The target was an NTP-binding protein from Gammaproteobacteria.

Target sequence: MNGQFRAFEVRRNDPQTIAVVGDIDVHSVLLARREGEALLCEMEKACEVDLIDLGQAGSVVMSMLLCWMRLANAKSVELSIVNAPQRFSELCRASGLDRVLFGKRR

Starting nanobody sequence: QVQLQESGGGLVQPGGSLRLSCAASGSISGVLRSGWYRQTPGNQRELVATITSDGRLDYADSLKGRFTISRENAENTVYLQMNSLKPEDTAIYYCKYVFTDTLGYTRLYWGQGTQVTVSS

Modelled complex:
């Protein structure tokens, strides 16, 4: 039985979408990363990572997304990050990661 | 602001054809991928077909040869031509757009769905 409070959720919303919901920090990011990797392993061809409900998120979430992108590339799954909140997009840009995370791969 | 408008669904006899359309309007600077999914009661939404901005096509294996996805030159309307329809094709069909808005953000929108019913 899991009695631990969790401020985040990583779930499959449809065959090609992973939703990331809530707040992810240094203490929760490893678990969130592993849950997304498990979902990605079940996916084929394409995956949208939907951040419409992403809460508080710092640089560790950028690292998590890069890990997911590397796994997706290894599986030949086209991963796109969509609906990123403006505050997170600006953080990524200030860190020099906006093109890597949000730019289009052909 | 972006709106999706689906049309073309309805009732058709087995062996018949329908053409679905989904027009996107509003603050769109470019469409990255669009396509069609379908859902029956009690089941997960499943892939039908997608098309990327550079023209790559992807179909559910069981639907190849019967269904064709295409788009208009303006990239804001996607079509699904459905031929040789069978009762098992009965579902709600949803269009999905992944696009860049005019502020540069990447968005994902779903249409409201259109019913396709194939019955004898």
């Amino acid at each position: 039985m899991n009695g631990q409070f969790r401020a985040f959720e990583v779930r499959r919303n449809d065959p090609q979408t992973i939703a990331v919901v809530g707040d992810i920090d240094v203490h929760s990011v490893l678990l969130a990363r592993r849950e997304g990797e498990a979902l990605l392993c079940e996916m084929e061809k394409a995956c949208e990572v939907d951040l419409i409900d992403l809460g508080q998120a710092g640089s560790v979430v950028m690292s998590m997304l890069l890990c997911w992108m590397r796994l997706a590339n290894a599986k030949s799954v086209e991963l796109s990050i969509v609906n990123a909140p403006q505050r997170f997009s600006e953080l990524c840009r200030a860190s020099g990661l906006d093109r890597v995370l949000f730019g289009k791969r052909r | 602001q972006v709106q999706l408008q689906e049309s073309g669904g309805g009732l058709v006899q087995p062996g018949g054809s329908l053409r679905l359309s989904c027009a996107a309007s509003g603050s769109i600077s470019g469409v990255l991928r669009s396509g069609w999914y379908r859902q029956t009661p009690g089941n997960q939404r499943e892939l039908v077909a997608t098309i990327t901005s550079d023209g790559r096509l992807d179909y559910a294996d069981s639907l190849k040869g019967r269904f064709t996805i295409s788009r208009e030159n303006a990239e804001n309307t996607v079509y699904l031509q459905m031929n040789s329809l069978k009762p098992e094709d009965t579902a709600i069909y949803y269009c999905k757009y992944v696009f860049t808005d005019t502020l540069g953000y990447t968005r994902l929108y779903w249409g409201q769905g259109t019913q396709v019913t194939v019955s004898s």

Every structure and effect described here was computed by prediction, and none was measured.

The first design changed the nanobody's CDR3 with L108->E (numbering runs sequentially along each chain). L108 packed against target E48 and V82 and made a backbone hydrogen bond to N83. Compared with the parent sequence, the change was predicted to reduce affinity, and L108 stayed. The variant could not be placed reliably on the target, but a carboxylate would probably be a poor partner for both the hydrophobic V82 and the acidic E48.

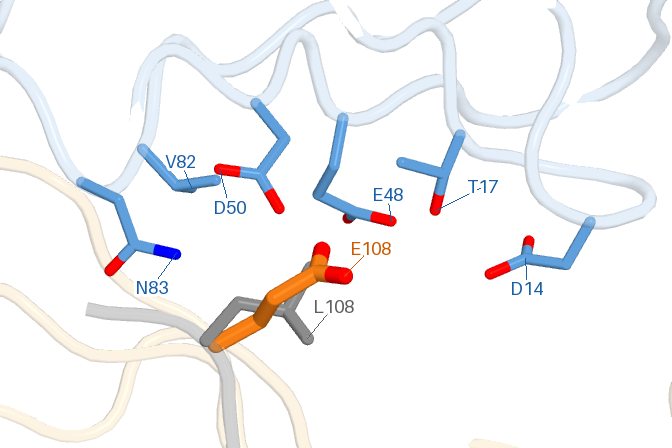
L108->E laid onto the parent pose near target E48, V82 and N83, with the old side chain gray, the new one orange and target residues blue. The close-ups each come from a single predicted structure, whose polar contacts are dashed; a bond that most other predictions lack is treated as absent in the text.

R33->Y altered a CDR1 arginine that formed a salt bridge with target E48. The predicted effect on binding was unfavorable, so the parent sequence was kept. No dependable complex emerged. Tyrosine can donate a hydrogen bond but has no positive charge, so the loss of the ion pair was the likely cause.

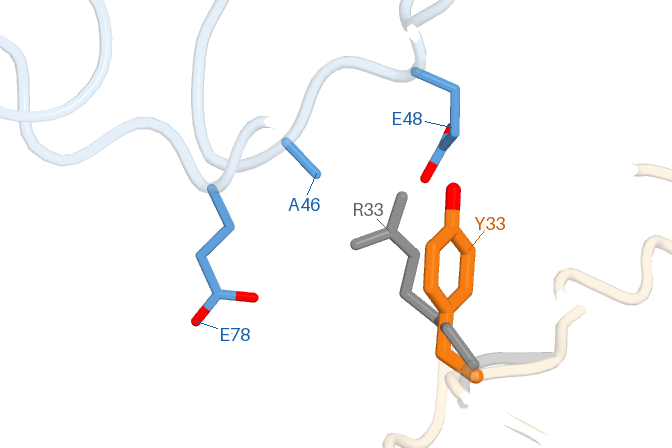
R33->Y overlaid on the parent pose, with target A46, E48 and E78.

R107->D reversed the charge of a CDR3 residue that only grazed target V82, N83 and A84. Modelling suggested poorer binding, and the arginine was retained. The binding mode became uncertain, which such light contacts hardly explained. Possibly the added negative charge was unwelcome on a loop facing an acidic surface.

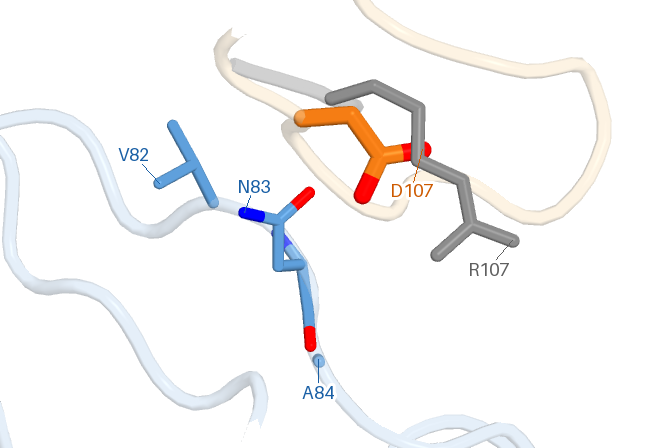
R107->D overlaid on the parent pose, with target V82, N83 and A84.

R33->S put a small polar residue in place of the arginine paired with target E48. Predicted binding went down, and the change was dropped. Again no trustworthy pose was found. With a large and a small neutral replacement both faring worse, the position seemed to need arginine's charge and reach.

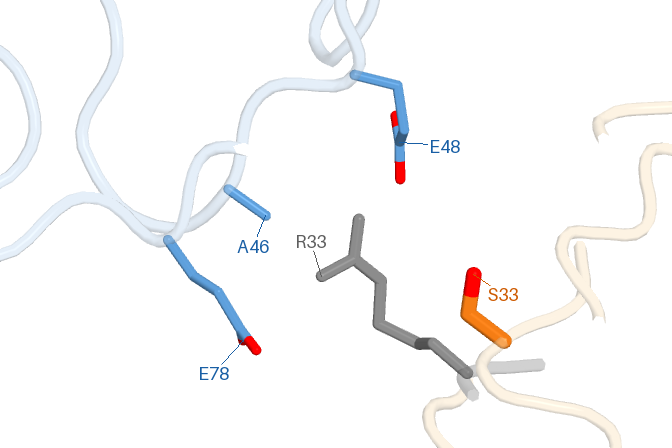
R33->S, shown with target A46, E48 and E78.

L108->V shortened the side chain lying against target E48 and V82 while keeping it aliphatic. In silico, affinity declined relative to the parent sequence, which remained in place. The model could not settle on a placement. Valine is one carbon smaller and branches closer to the backbone, so it may not have reached the surface that leucine covered.

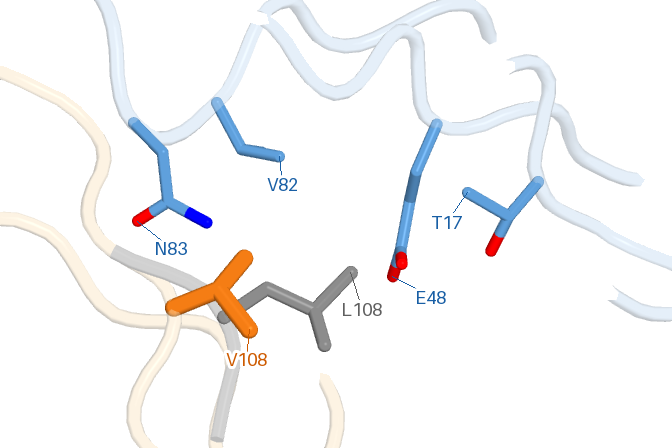
L108->V, shown with target T17, E48, V82 and N83.

L108->W offered the same E48 and V82 patch on the target a large aromatic ring instead of leucine. In the calculations this appeared to compromise binding, and it was not carried forward. The complex was too uncertain to yield contacts. Taken with valine, the result suggested that hydrophobicity alone was insufficient and that size and shape mattered.

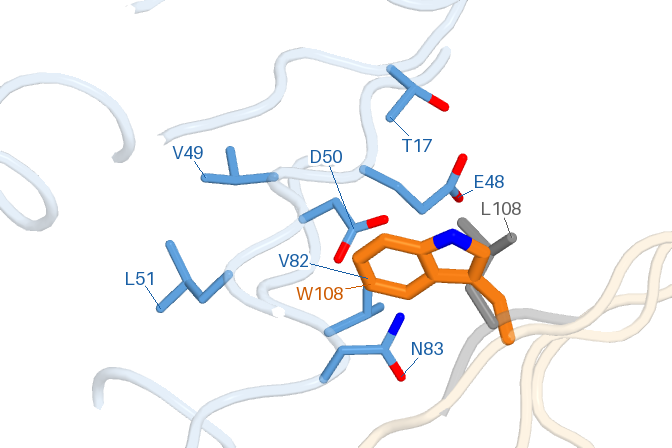
L108->W overlaid on the parent pose, with target residues including E48, D50, V82 and N83.

R107->Q placed a neutral amide where arginine brushed target V82, N83 and A84. It was predicted to lower affinity, leaving the parent sequence unchanged. No convincing docking resulted. Since glutamine adds no negative charge, repulsion could not be the whole story at this position, and something arginine itself supplied was probably being lost.

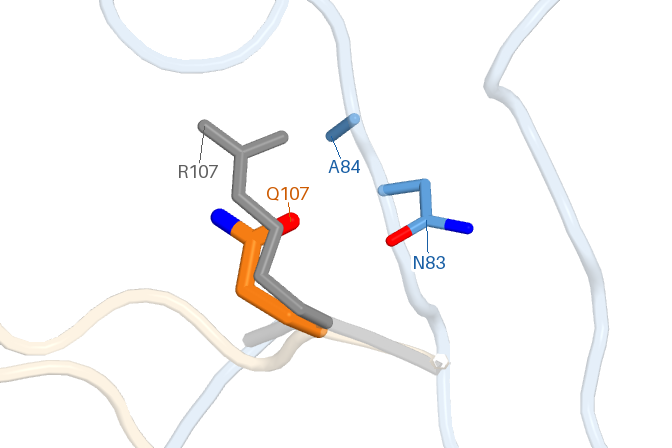
R107->Q, shown with target N83 and A84.

L108->N substituted a polar residue of similar size for the leucine packed on target E48 and V82. The computed effect was unfavorable for binding, and leucine was kept. The nanobody's position was again poorly defined. An amide is costly to shield from water against a valine, so the site apparently wanted nonpolar character as well as the right dimensions.

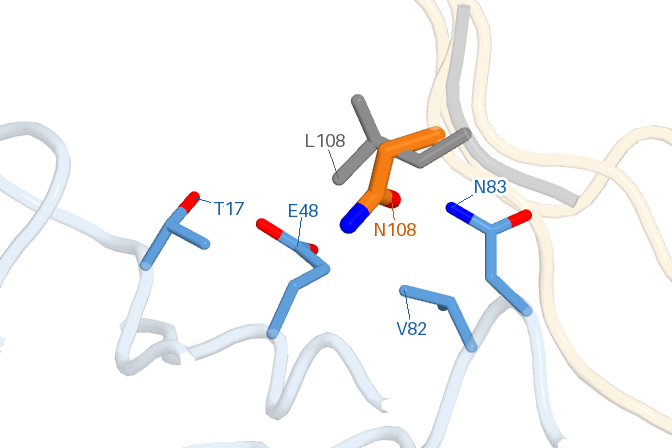
L108->N overlaid on the parent pose, with target T17, E48, V82 and N83.

D58->Q/R107->T changed two loops at once. D58, in CDR2, packed against target K45 and formed a salt bridge with it, while R107 lightly touched V82, N83 and A84. The prediction pointed to poorer binding, and neither change was adopted. There was no reliable structure to inspect. Losing the K45 ion pair was a plausible cause, but other replacements of R107 had done harm alone, so the blame could not be divided.

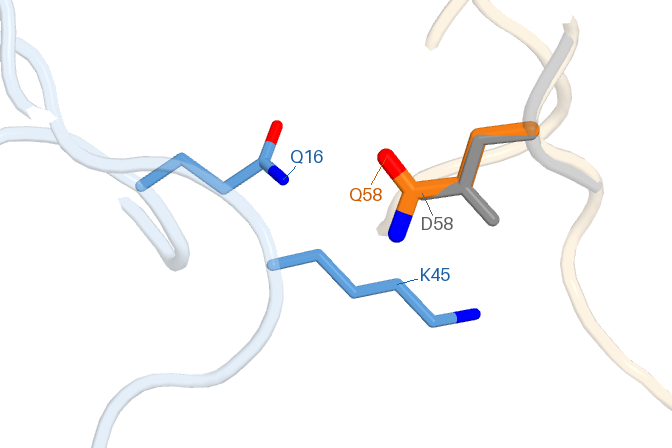
D58->Q overlaid on the parent pose, with target Q16 and K45.

D101->N neutralized a CDR3 aspartate that had no consistent contact with the target. Predicted binding moved upward, and this design became the parent sequence. N101 made no lasting contact either, but the nanobody's R107 now packed against target N83. The effect was presumably indirect, perhaps through a better-seated CDR3 or less negative charge facing the target's acidic residues.

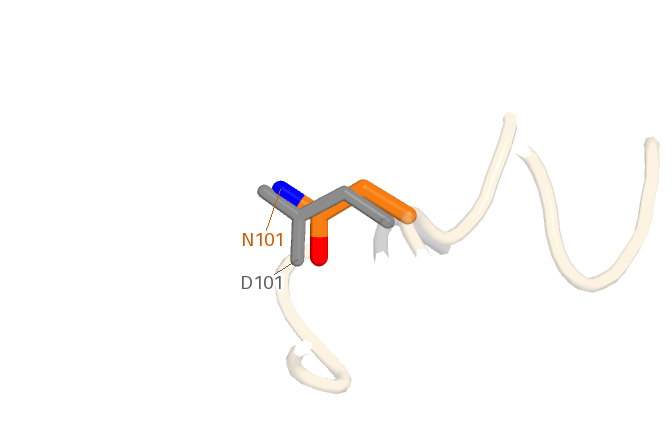
D101->N, with no target residue near enough to be drawn.

T52->N/F99->I changed one residue in CDR2 and one in CDR3, neither of which had engaged the target steadily. In silico, affinity improved over the parent sequence, and both changes were carried forward. N52 formed a hydrogen bond to target E78, while I99 had no regular partner. Elsewhere, the nanobody's K96 lost a salt bridge to target D14, and its T106 stopped packing on V82. The new hydrogen bond was an attractive explanation, although this design alone could not separate the two changes.

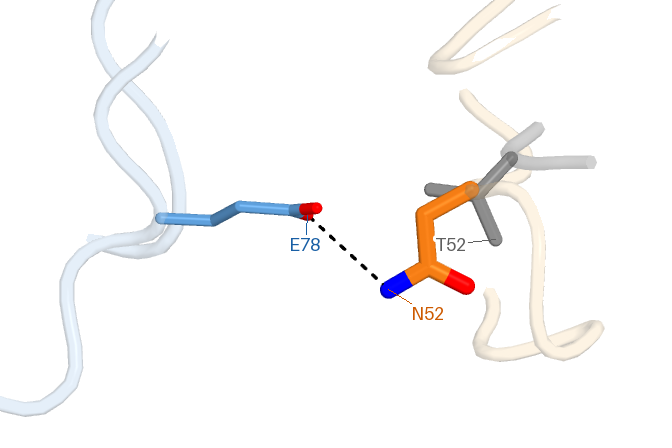
T52->N, shown with target E78.

D54->E lengthened an acidic CDR2 side chain that made no stable contact with the target. It appeared to boost predicted binding and joined the parent sequence. E54 did not engage the target consistently either, and the charge was the same, so the contacts left this gain unexplained.

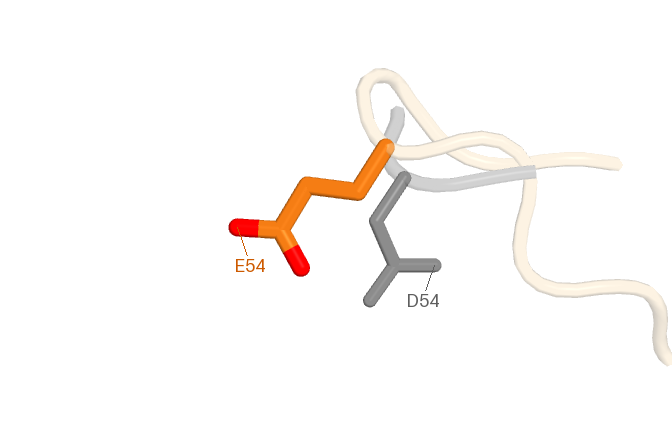
D54->E, with no target residue close enough to appear.

N52->T restored the original threonine in place of the asparagine hydrogen-bonded to target E78, keeping I99 and E54. This was predicted to reduce affinity sharply, so N52 stayed. T52 scarcely reached E78. The nanobody's D58 also lost its salt bridge to K45 and a hydrogen bond it had by then acquired to Q16. In exchange, Y59 gained a backbone hydrogen bond to target K45 and T106 packed on V82 again. The reversion isolated position 52 and suggested that asparagine both bound E78 and helped hold CDR2 in register.

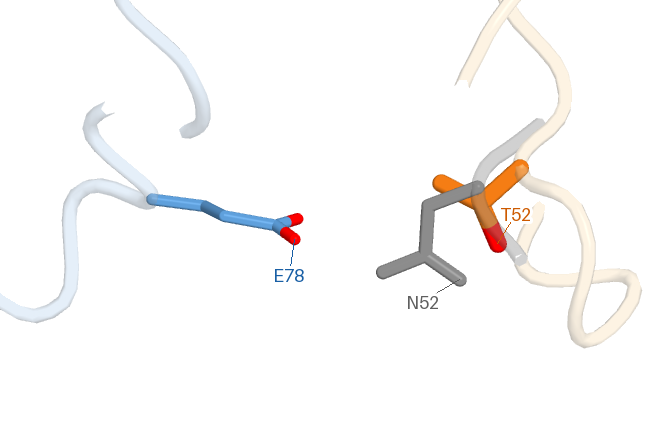
N52->T, shown with target E78.

R107->I put a branched hydrophobic residue where arginine now packed on target N83. The predicted effect was strongly unfavorable, and the change was discarded. The nanobody shifted on the target, I107 found no steady partner, and the framework residue W110 lost its packing against target D14. Acidic, neutral polar and hydrophobic replacements had all fared worse, suggesting that the long, cationic arginine helped orient CDR3 despite its modest contacts.

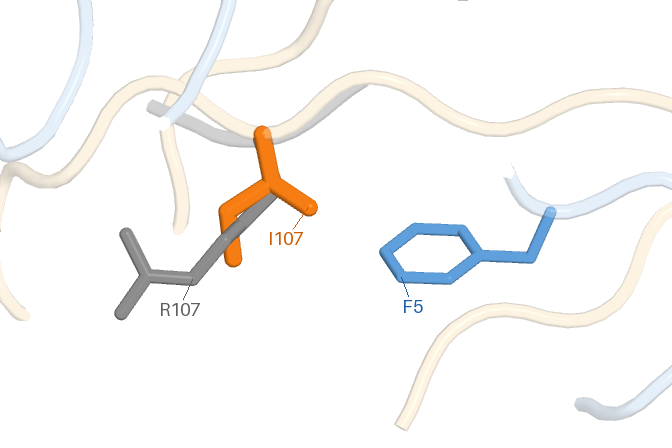
R107->I with the parent nanobody laid onto the new pose, shown with target F5.

D58->N/L108->Y altered both CDR2 and CDR3. D58 had a salt bridge and packing with target K45 plus the hydrogen bond to Q16, and L108 lay on E48 and V82 with its backbone hydrogen bond to N83. Modelling suggested much poorer binding, and the parent sequence stood. No credible arrangement of the two proteins emerged. Asparagine removed the charge that paired with K45, and tyrosine, like tryptophan, may have fitted the leucine site badly. Either or both could have been responsible.

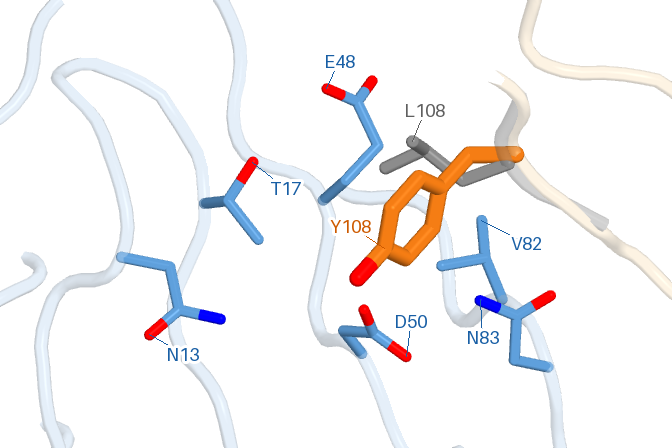
L108->Y overlaid on the parent pose, with target residues including T17, E48, V82 and N83.

N52->S exchanged the amide bonded to target E78 for a small hydroxyl. The predicted direction for binding was downward, and asparagine was retained. S52 made only glancing contact with E78. Serine and threonine can both donate hydrogen bonds, but their donors sit one bond nearer the backbone than asparagine's and probably fell short.

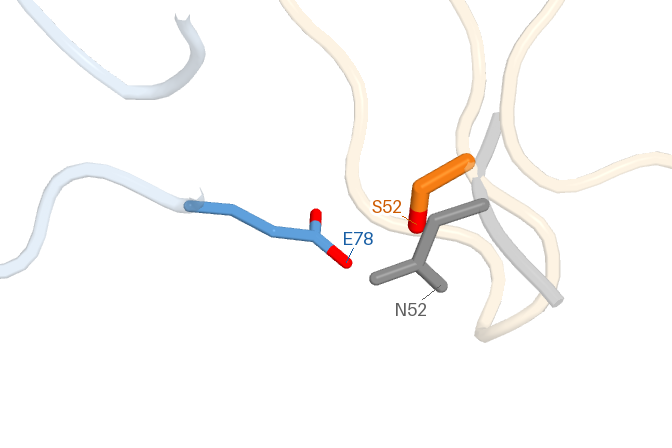
N52->S, shown with target E78.

N52->D kept the shape of the residue hydrogen-bonded to target E78 but made it acidic. Computed affinity declined relative to the parent sequence, and the change was not kept. D52 placed a negative charge close to E78, although the nanobody's T106 regained its packing on V82. Aspartate had the length but lacked the donor, so the three replacements together implied that this position needed both.

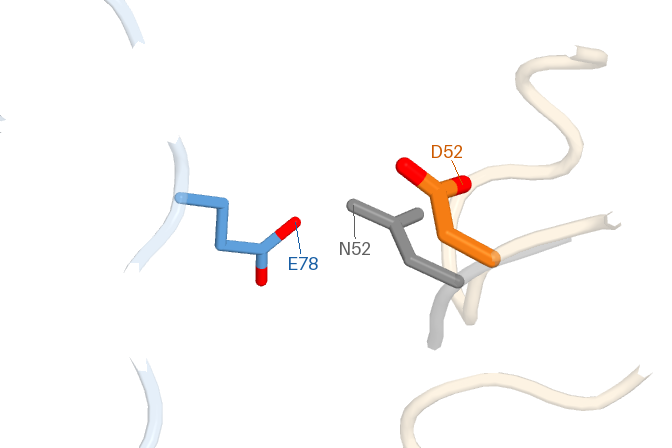
N52->D, shown with target E78.

D58->I/G104->V introduced two hydrophobic side chains. D58 had engaged target K45 and Q16, whereas G104, in CDR3, had no persistent contact. In the model, the pair appeared to compromise binding severely, and it was set aside. I58 still packed on K45 but gave up the salt bridge and the Q16 hydrogen bond, while V104 packed on target F102. The new packing probably did not repay the lost polar interactions, though replacing a flexible glycine may also have strained the loop.

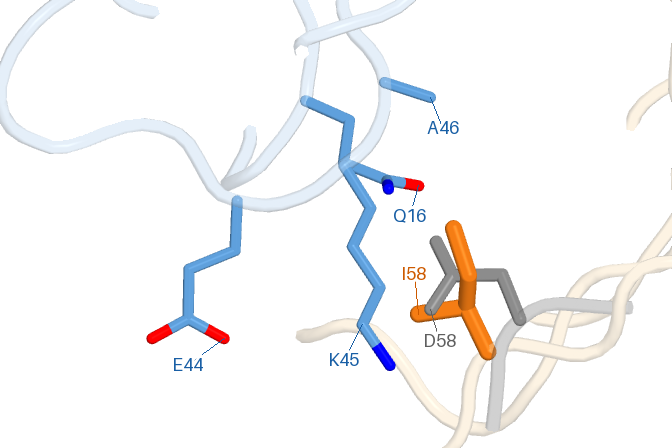
D58->I, shown with target Q16, E44, K45 and A46.

The best design overall was the one reached with D54->E, carrying T52->N/D54->E/F99->I/D101->N relative to the start. It was predicted to bind far better than the starting nanobody, with a confidently modelled interface.

Final sequence: QVQLQESGGGLVQPGGSLRLSCAASGSISGVLRSGWYRQTPGNQRELVATINSEGRLDYADSLKGRFTISRENAENTVYLQMNSLKPEDTAIYYCKYVITNTLGYTRLYWGQGTQVTVSS

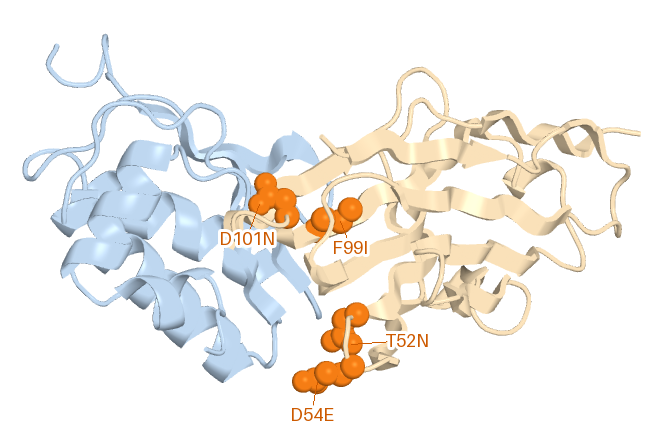
The whole final complex, with the target pale blue, the nanobody pale orange and the side chains that differ from the start as orange spheres.

The predictions favored a binder that complemented the target's charged residues and fitted closely against V82 and N83. Target E48, on a strand, took salt bridges from the nanobody's R33 and K96 and packing from V98 and L108. Arginine was preferred at 33, where it finally also packed on A46 and hydrogen-bonded to Q16. Target E78 was best served by a donor with asparagine's reach at 52. The loop residues K45 and Q16 suited aspartate at 58, although that position was only ever changed together with another.

In CDR3, the predictions favored leucine at 108 against target V82 and arginine at 107 against N83, with backbone hydrogen bonds to N83 from positions 106 and 108. Two framework residues, never varied, completed the interface, Y37 bonding to target Q16 and W110 packing on D14. Outside the direct contacts, N101 and E54 were favored for reasons that remained unclear, and I99 was never tested alone.

The predictions argued against removing the positive charge at 33 or 107, placing acids beside target E48 or E78, shortening the donor at 52, giving up the charge opposite K45, and making 108 smaller, bulkier or polar.